# Tuning an antibody interface against DegU

The target was the bacterial transcriptional regulatory protein DegU.

Target sequence: MEKLPQKPPEELILTGLVDTLELLVAQAQAYERALPLDNYPARAAVAMLGELARQALSEARDVAARVTPSTPAAHPFSPREYQVLTLVAQGLTNREIAYRLGISDRTVQFHINMIFNKTGAQSRTEAVAMALSRRWLEVET

Starting antibody Fv, numbered sequentially along each chain: VH: QVQLVQSGAEVKKPGASVKVSCKASGYTSTEILMHWVRQAPGQGLEWMGYIDPEDGEIKYNEKFKGKATMTSDTSASTAYMELSSLRSDDTAVYYCARFDLDKGSGMDYWGQGTTVTVSS VL: DIVMTQSPSTLSASVGDRVTITCKASQSVNNWLAWYQQKPGKAPKLLISDATTLQSGVPSRFSGSGSGTEFTLTISSLQPDDFATYFCQQIKRTPFTFGQGTKLEIK

In silico complex, binder last:
């Protein structure tokens, strides 16, 4: 029978890559918890591998986000503000957002202030709700 | 070592345009906003807007929308502000100022200022 | 727009005096406030960021305090180099408005 319409091949490959890296990160975390506290060389090695795996996962997710077809509604946010708002909608703290984006907590808060300015919101929760209701932001399922 | 160098003083007639440049030197700035501030003779400071040279975002003070146009050339590390349809009350010193998002709230480096004089 | 109101508009003082300049915001700016010093014919110089953080190279006689809607710049012992105009600026909400300035003059 006719092949079903499918996602682009690069999206399927990227989904598989992200899944594999998530598993790798989970395994590194499991070893970090299971190793004896006095086995310093093994603990140091696993911590380094875990950090590298988390970096690779972050990069893979960034690439996947760029190649995923998306037609968001017109919105007033800058590219950086949109990144920040997306992470706020996922429940990340300023420190977690700052770590993910490689910027300071203060810079994250500046972008949140500009998001509040553009939405009229008084809180992070309100800003996300307003953006979702206006279709300025889409939540990944 | 960061330095902002602005273009020289300008004398213009009413109705003309002027384009002020602000060249940044020092190092690459990925979380840097370039702000423009004006100061009319004997007056205080007035925020005109900013441009983010990384993503091209521009925010104008509504007072200057239609009067000012901000652009940047990232390869030249230079920000520009053009003032159109000049009037005598556009006579002022125009500053560019760097806002480093990572270093706190404030403009830590300022250009030397560009005096624009509009006279009949 | 957030209105920033400085007081006093002009302050006469002598070398060695303790001086205080106040800046009031029409609504809360949390700690998104900067203080600048400007001498005639020169660009402003950042003294204080985040309401209280002294900038590198600024003498320790300068200090900032406050949060929310009221802010204070204090010079603990005035020096000849400190006679200038001082501005506050809020950077929480566009337009990033300045106070009208406080001119500190020799008495």
């Amino acid at each position: 029978m006719e092949k079903l319409p499918q996602k682009p091949p690069e999206e399927l490959i990227l989904t598989g890559l992200v899944d594999t890296l998530e598993l790798l990160v989970a395994q590194a975390q499991a070893y970090e918890r299971a190793l004896p506290l006095d086995n310093y060389p093994a603990r140091a090695a696993v911590a380094m591998l875990g950090e590298l795996a988390r970096q690779a996962l972050s990069e893979a997710r960034d690439v996947a986000a760029r190649v995923t077809p998306s037609t968001p509604a017109a919105h007033p946010f800058s590219p950086r503000e949109y990144q920040v708002l997306t992470l706020v909608a996922q429940g990340l703290t300023n420190r977690e957002i700052a770590y993910r984006l490689g910027i300071s907590d203060r810079t994250v808060q500046f972008h949140i202030n500009m998001i509040f300015n553009k939405t009229g919101a008084q809180s992070r929760t309100e800003a996300v709700a307003m953006a979702l209701s206006r279709r300025w932001l889409e939540v990944e399922t | 070592q960061v330095q902002l160098v602005q273009s020289g003083a300008e004398v213009k007639k009413p109705g003309a345009s002027v384009k002020v440049s602000c060249k940044a030197s020092g190092y690459t700035s990925t979380e840097i906003l370039m702000h423009w501030v004006r100061q009319a003779p004997g007056q205080g400071l007035e925020w005109m807007g900013y441009i983010d040279p990384e993503d091209g975002e521009i925010k104008y003070n509504e007072k200057f929308k239609g009067k000012a146009t901000m652009t940047s050339d990232t390869s030249a590390s230079t920000a520009y502000m053009e003032l159109s349809s000049l009037r005598s009350d556009d006579t002022a010193v125009y500053y560019c100022a760097r806002f480093d998002l990572d270093k706190g709230s404030g403009m830590d480096y300022w250009g030397q200022g560009t005096t624009v004089t509009v006279s009949s | 727009d957030i209105v920033m109101t400085q007081s006093p508009s002009t302050l006469s003082a002598s070398v060695g005096d303790r001086v205080t300049i106040t800046c009031k915001a029409s609504q809360s700016v949390n700690n998104w406030l900067a203080w600048y010093q400007q001498k005639p014919g020169k660009a402003p110089k950042l003294l204080i960021s985040d309401a209280t953080t002294l900038q590198s190279g600024v003498p320790s006689r300068f200090s900032g305090s406050g949060s929310g809607t009221e802010f204070t710049l204090t010079i603990s012992s005035l020096q000849p180099d400190d006679f200038a105009t001082y501005f506050c600026q809020q950077i929480k909400r566009t337009p990033f408005t300045f106070g009208q300035g406080t001119k500190l003059e020799i008495k």

Every structure here was computed rather than measured, and each verdict on binding is a prediction drawn from the modeled interface.

## The CDR3 loops and heavy CDR2

The first variant, heavy Phe99Arg/light Arg93Tyr, was predicted to impair binding severely. In the starting design, heavy Phe99 lay against DegU's Phe110, and light Arg93 hydrogen-bonded to its Asn117. The variant could not be placed reliably on the target. A positive charge beside a hydrophobic patch may have been costly, but the two changes could not be judged separately. The starting design remained the incumbent, the best so far.

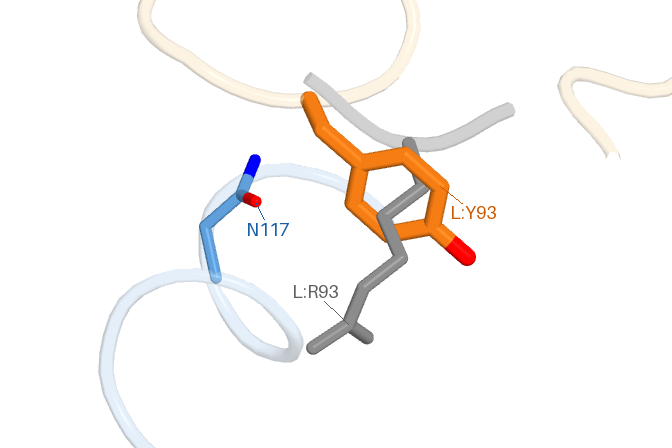
Light Arg93Tyr beside target Asn117, with the old side chain in gray, the new one in orange and the target in blue. Throughout, dashed lines are the polar contacts of just the one model drawn; the text goes by what most predictions agree on, which may be fewer bonds.

Heavy Glu57Asp, in CDR2, left predicted binding about the same and was not kept. The shorter acid still touched target Ser78 and still sat near the like-charged target Glu81, but lost its salt bridge to DegU's Lys118. That bridge seemed to contribute little here.

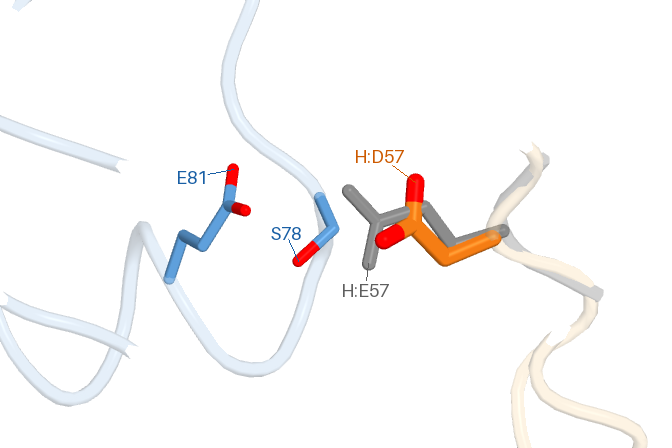
Heavy Glu57Asp near target Ser78 and Glu81, with the old binder laid onto the new pose.

Light Arg93Leu, in CDR3, made no appreciable difference to predicted binding, so the incumbent stood. Leucine gave up arginine's hydrogen bond to target Asn117 but rested against both that residue and target Asn113. Meanwhile, the backbone of light Thr94 gained a hydrogen bond to the same Asn117, perhaps offsetting the loss.

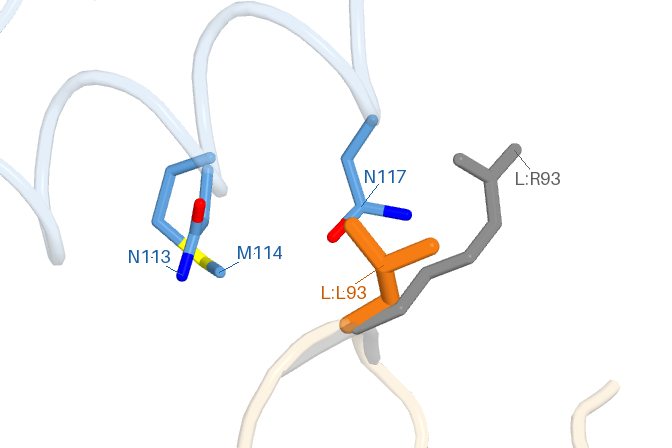
Light Arg93Leu with target Asn113, Met114 and Asn117, the old binder superimposed on the new pose.

## Around target Arg106, Thr107 and Phe110

Heavy Asp102Val/light Asn31Tyr was predicted to impair binding greatly and was set aside. Heavy Asp102, in CDR3, had hydrogen-bonded to target Ser104 and Thr107, while light Asn31, in CDR1, had bonded to target Arg106. Valine's side chain cannot form hydrogen bonds, and tyrosine needs much more room than asparagine. With no dependable model of the complex, either change could have been responsible.

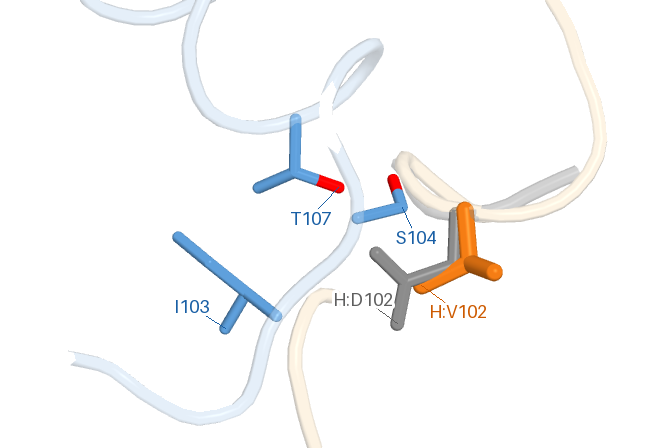
Heavy Asp102Val laid onto the earlier design's pose, near target Ile103, Ser104 and Thr107.

Light Trp32Leu, in CDR1, was predicted to impair binding, and the incumbent stayed. Tryptophan's broad ring had spanned target Arg106, Gln109 and Phe110, whereas the leucine variant's position on DegU was uncertain. A smaller, branched side chain probably could not cover the same surface, even though it was hydrophobic.

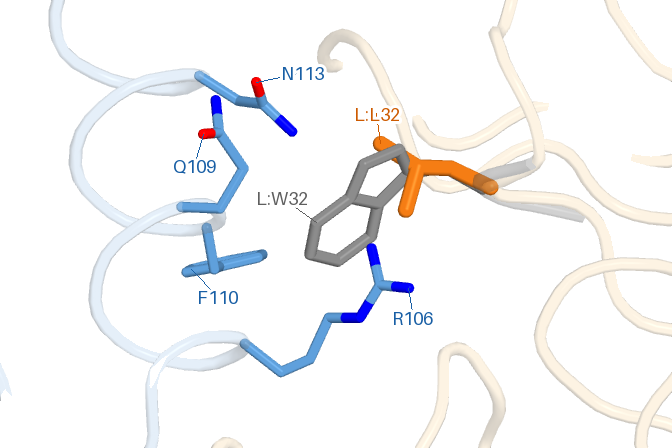
Light Trp32Leu overlaid on the earlier design's pose, with target Arg106, Gln109, Phe110 and Asn113.

For heavy Leu101His/light Asp50Tyr, the prediction was sharply impaired binding, and neither change was kept. Heavy Leu101, in CDR3, had nestled against target Thr107 and Phe110, and light Asp50, in CDR2, had formed a salt bridge with target Arg106. No convincing bound arrangement emerged. The pair made a hydrophobic position more polar and removed a complementary charge, both plausible costs.

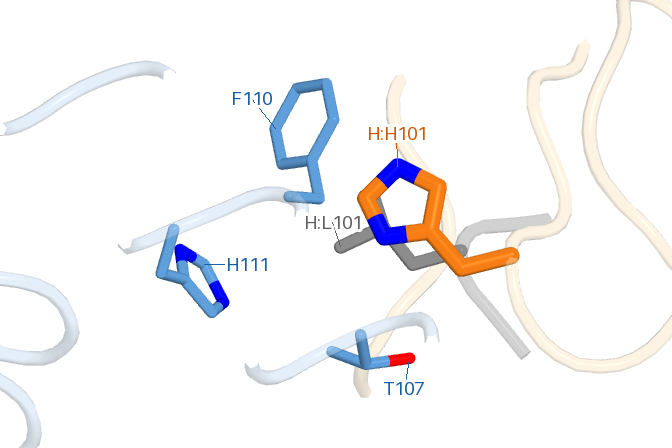
Heavy Leu101His placed on the earlier design's pose, beside target Thr107, Phe110 and His111.

With light Asn31Ser, predicted binding held roughly steady, and the incumbent was retained. Serine only grazed target Arg106, where asparagine had made a hydrogen bond. This neutral bond was apparently dispensable.

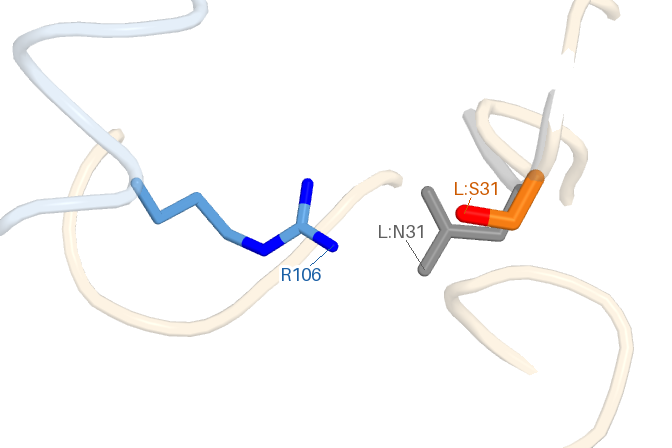
Light Asn31Ser next to target Arg106.

Heavy Phe99Pro was predicted to impair binding drastically and was dropped. It removed the ring that had met target Phe110, and the resulting complex was too uncertain to interpret. Proline also restricts the backbone and lacks an amide hydrogen, so the damage may have come from distorting heavy CDR3.

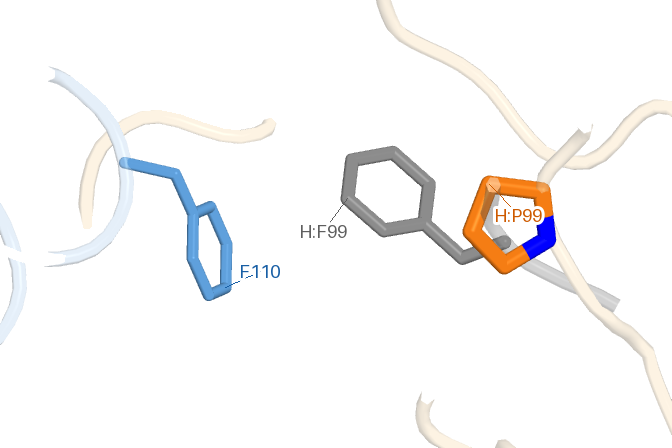
Heavy Phe99Pro near target Phe110, with the variant laid onto the earlier design's pose.

## Along target Asn113, Asn117 and Lys118

Heavy Phe99Gln/light Lys92Leu was predicted to improve binding and became the incumbent. Heavy Gln99 kept only marginal contact with target Phe110. In light CDR3, Lys92 had merely skimmed target Asn113 and Met114, whereas Leu92 settled against that Asn113 and made a backbone hydrogen bond to target Asn117. Light Trp32 also gained contact with target Asn113, while light Arg93 lost its hydrogen bond to target Asn117.

Closer packing along this helix may explain the gain, although neither change was tested alone. The variant did show that an aromatic ring at heavy position 99 was not essential in this combination.

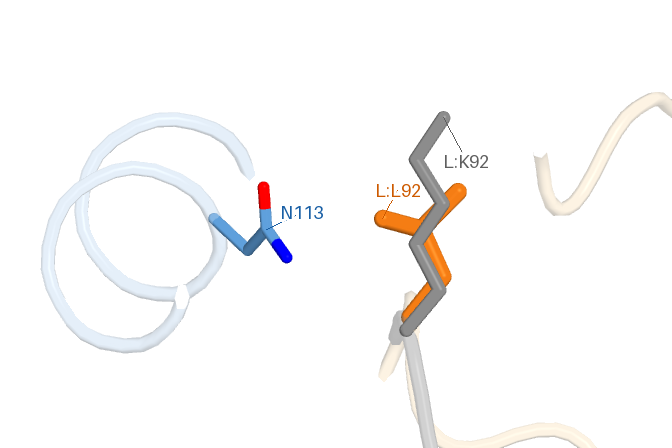
Light Lys92Leu beside target Asn113.

On this new background, heavy Glu57Asp again left predicted binding essentially unchanged. This time aspartate preserved the salt bridge to target Lys118, along with the contact to target Ser78 and the proximity to target Glu81. The two acids appeared interchangeable, and glutamate stayed.

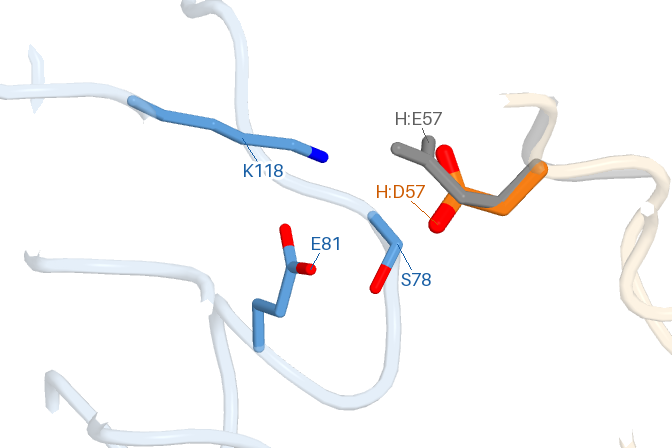
Heavy Glu57Asp among target Ser78, Glu81 and Lys118, with the old binder overlaid on the new pose.

## Light CDR1 and the neighboring CDR3 loops

Light Asn31Asp was predicted to improve binding and was carried forward. The hydrogen bond to target Arg106 became a salt bridge, and elsewhere heavy Glu31 gained a hydrogen bond to target His111. Aspartate is nearly the same size as asparagine, so it probably added attraction to the arginine without demanding extra room. Together with the neutral serine result, this suggested that charge was worth more here than a hydrogen bond alone.

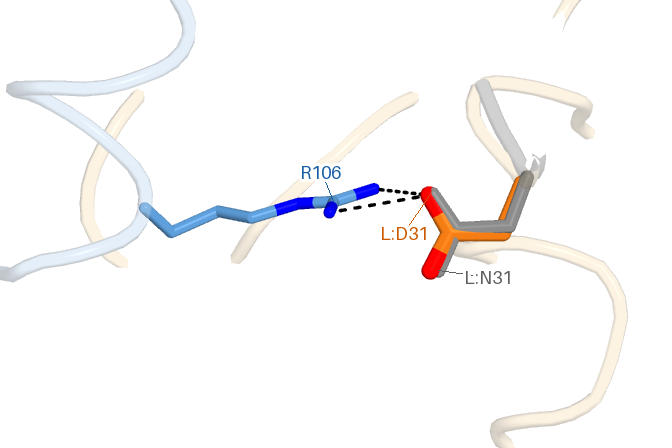
Light Asn31Asp with target Arg106.

Light Ile91Phe, in CDR3, improved predicted binding and joined the incumbent. Both side chains made only glancing contact with target Phe110, so the contacts did not explain the gain. The ring might have helped support the surrounding loops, but that is conjecture.

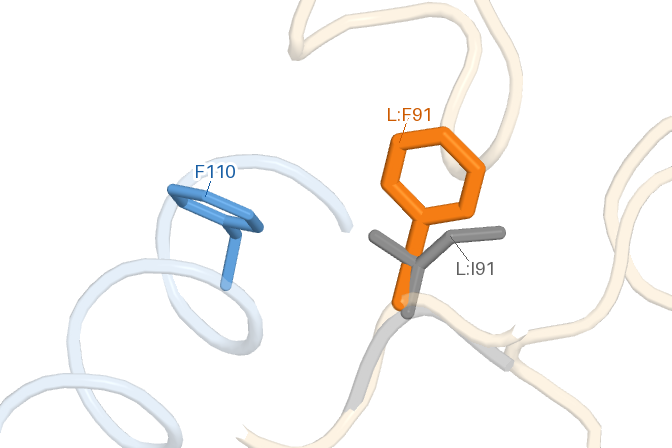
Light Ile91Phe near target Phe110.

The light Trp32Asn variant was predicted to impair binding severely and was discarded. Tryptophan's packing against target Arg106, Gln109 and Phe110 disappeared, leaving asparagine just brushing target Asn113. Both a hydrophobic and a polar replacement had now fallen short, pointing to the size and flat shape of the indole ring as the useful features.

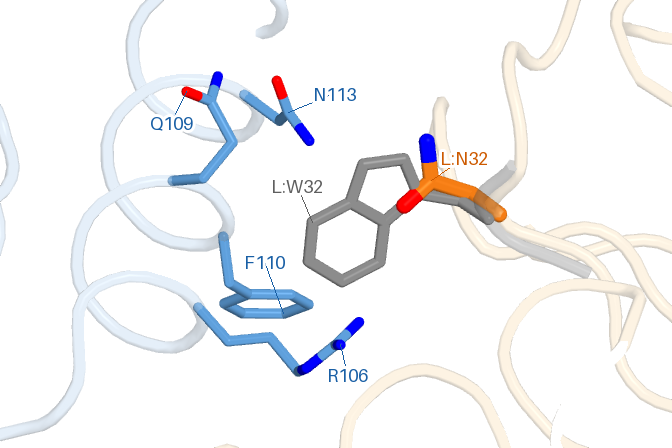
Light Trp32Asn with target Arg106, Gln109, Phe110 and Asn113.

Heavy Asp102Ser was predicted to improve binding, giving a new incumbent. Serine kept the backbone hydrogen bond to target Thr107 but gave up aspartate's side-chain bonds to target Ser104 and Thr107. Heavy Glu31, in CDR1, took over those partners, including the backbone of target Ser104, and lost its salt bridge to target Arg80.

One reading is that a small, uncharged residue let a different acid occupy this polar site more favorably. Looking only at the changed residue would have suggested a loss.

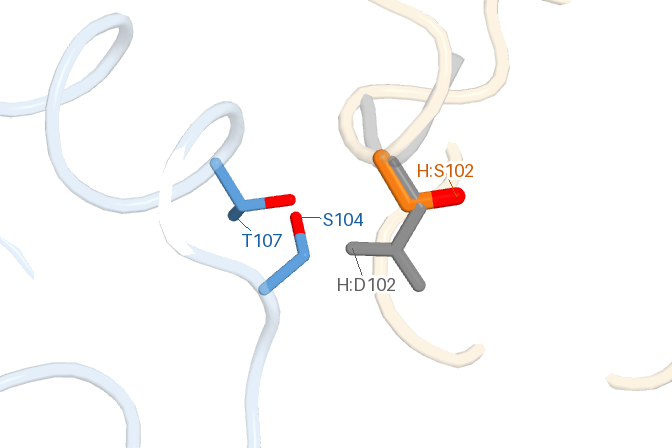
Heavy Asp102Ser beside target Ser104 and Thr107, with the old binder laid onto the new pose.

Light Asp31Tyr was predicted to impair binding greatly, leaving the incumbent in place. The salt bridge to target Arg106 vanished, and tyrosine scarcely reached target Gln109. Neighboring light Trp32 also lost contact with target Arg106 while gaining it with target Asn113. Since uncharged asparagine and serine had been tolerated, bulk probably added to the cost of losing the charge. Tyrosine may likewise have hurt the earlier heavy Asp102Val/light Asn31Tyr variant.

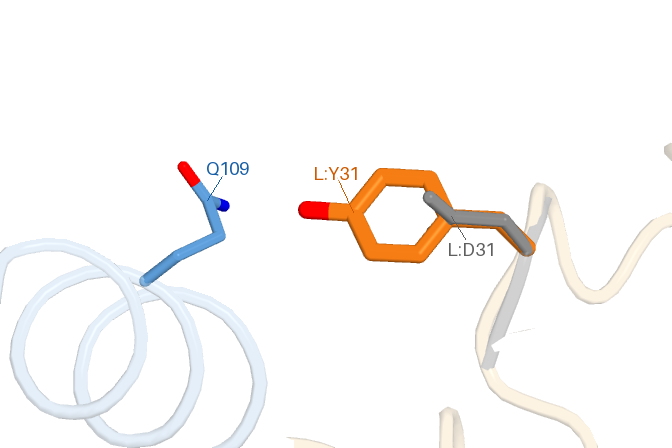
Light Asp31Tyr near target Gln109, with the old binder superimposed on the new pose.

## The whole interface

The best design of the series carried heavy Phe99Gln/Asp102Ser and light Asn31Asp/Ile91Phe/Lys92Leu. Together, these changes were predicted to improve binding greatly over the start, and the interface was modeled with confidence.

Final sequence: VH: QVQLVQSGAEVKKPGASVKVSCKASGYTSTEILMHWVRQAPGQGLEWMGYIDPEDGEIKYNEKFKGKATMTSDTSASTAYMELSSLRSDDTAVYYCARQDLSKGSGMDYWGQGTTVTVSS VL: DIVMTQSPSTLSASVGDRVTITCKASQSVNDWLAWYQQKPGKAPKLLISDATTLQSGVPSRFSGSGSGTEFTLTISSLQPDDFATYFCQQFLRTPFTFGQGTKLEIK

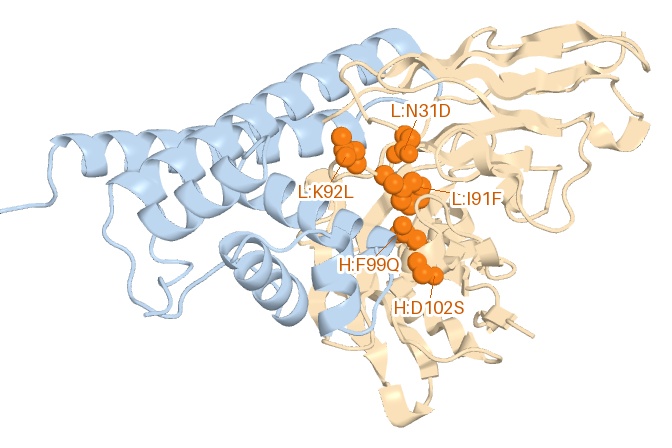
The whole final complex, with DegU in pale blue, the binder in pale orange and the side chains that differ from the start as orange spheres.

The predictions favored a binder that covered target Phe110 with hydrophobic side chains and met target Arg106 with acids. Heavy Leu33 and Leu101 and light Trp32 and Phe96 supplied the cover, while light Asp31 and Asp50 supplied the charge. Of these, only light positions 31 and 32 were changed alone, and they favored a compact acid and a broad aromatic ring, respectively.

Around that center, the favored arrangement had a small, neutral serine at heavy 102, with heavy Glu31 bonding to target Ser104 and Thr107. It also had phenylalanine at light 91 and leucine at light 92, the latter lying against target Asn113 and tested only alongside heavy Gln99. There was more freedom at heavy 57, which accepted either acid, and at light 93, which accepted arginine or leucine.

The predictions argued against shrinking light Trp32, placing a bulky tyrosine at light 31 or putting proline at heavy 99. They also disfavored heavy Phe99Arg/light Arg93Tyr and heavy Leu101His/light Asp50Tyr, though those warnings applied only to the pairs.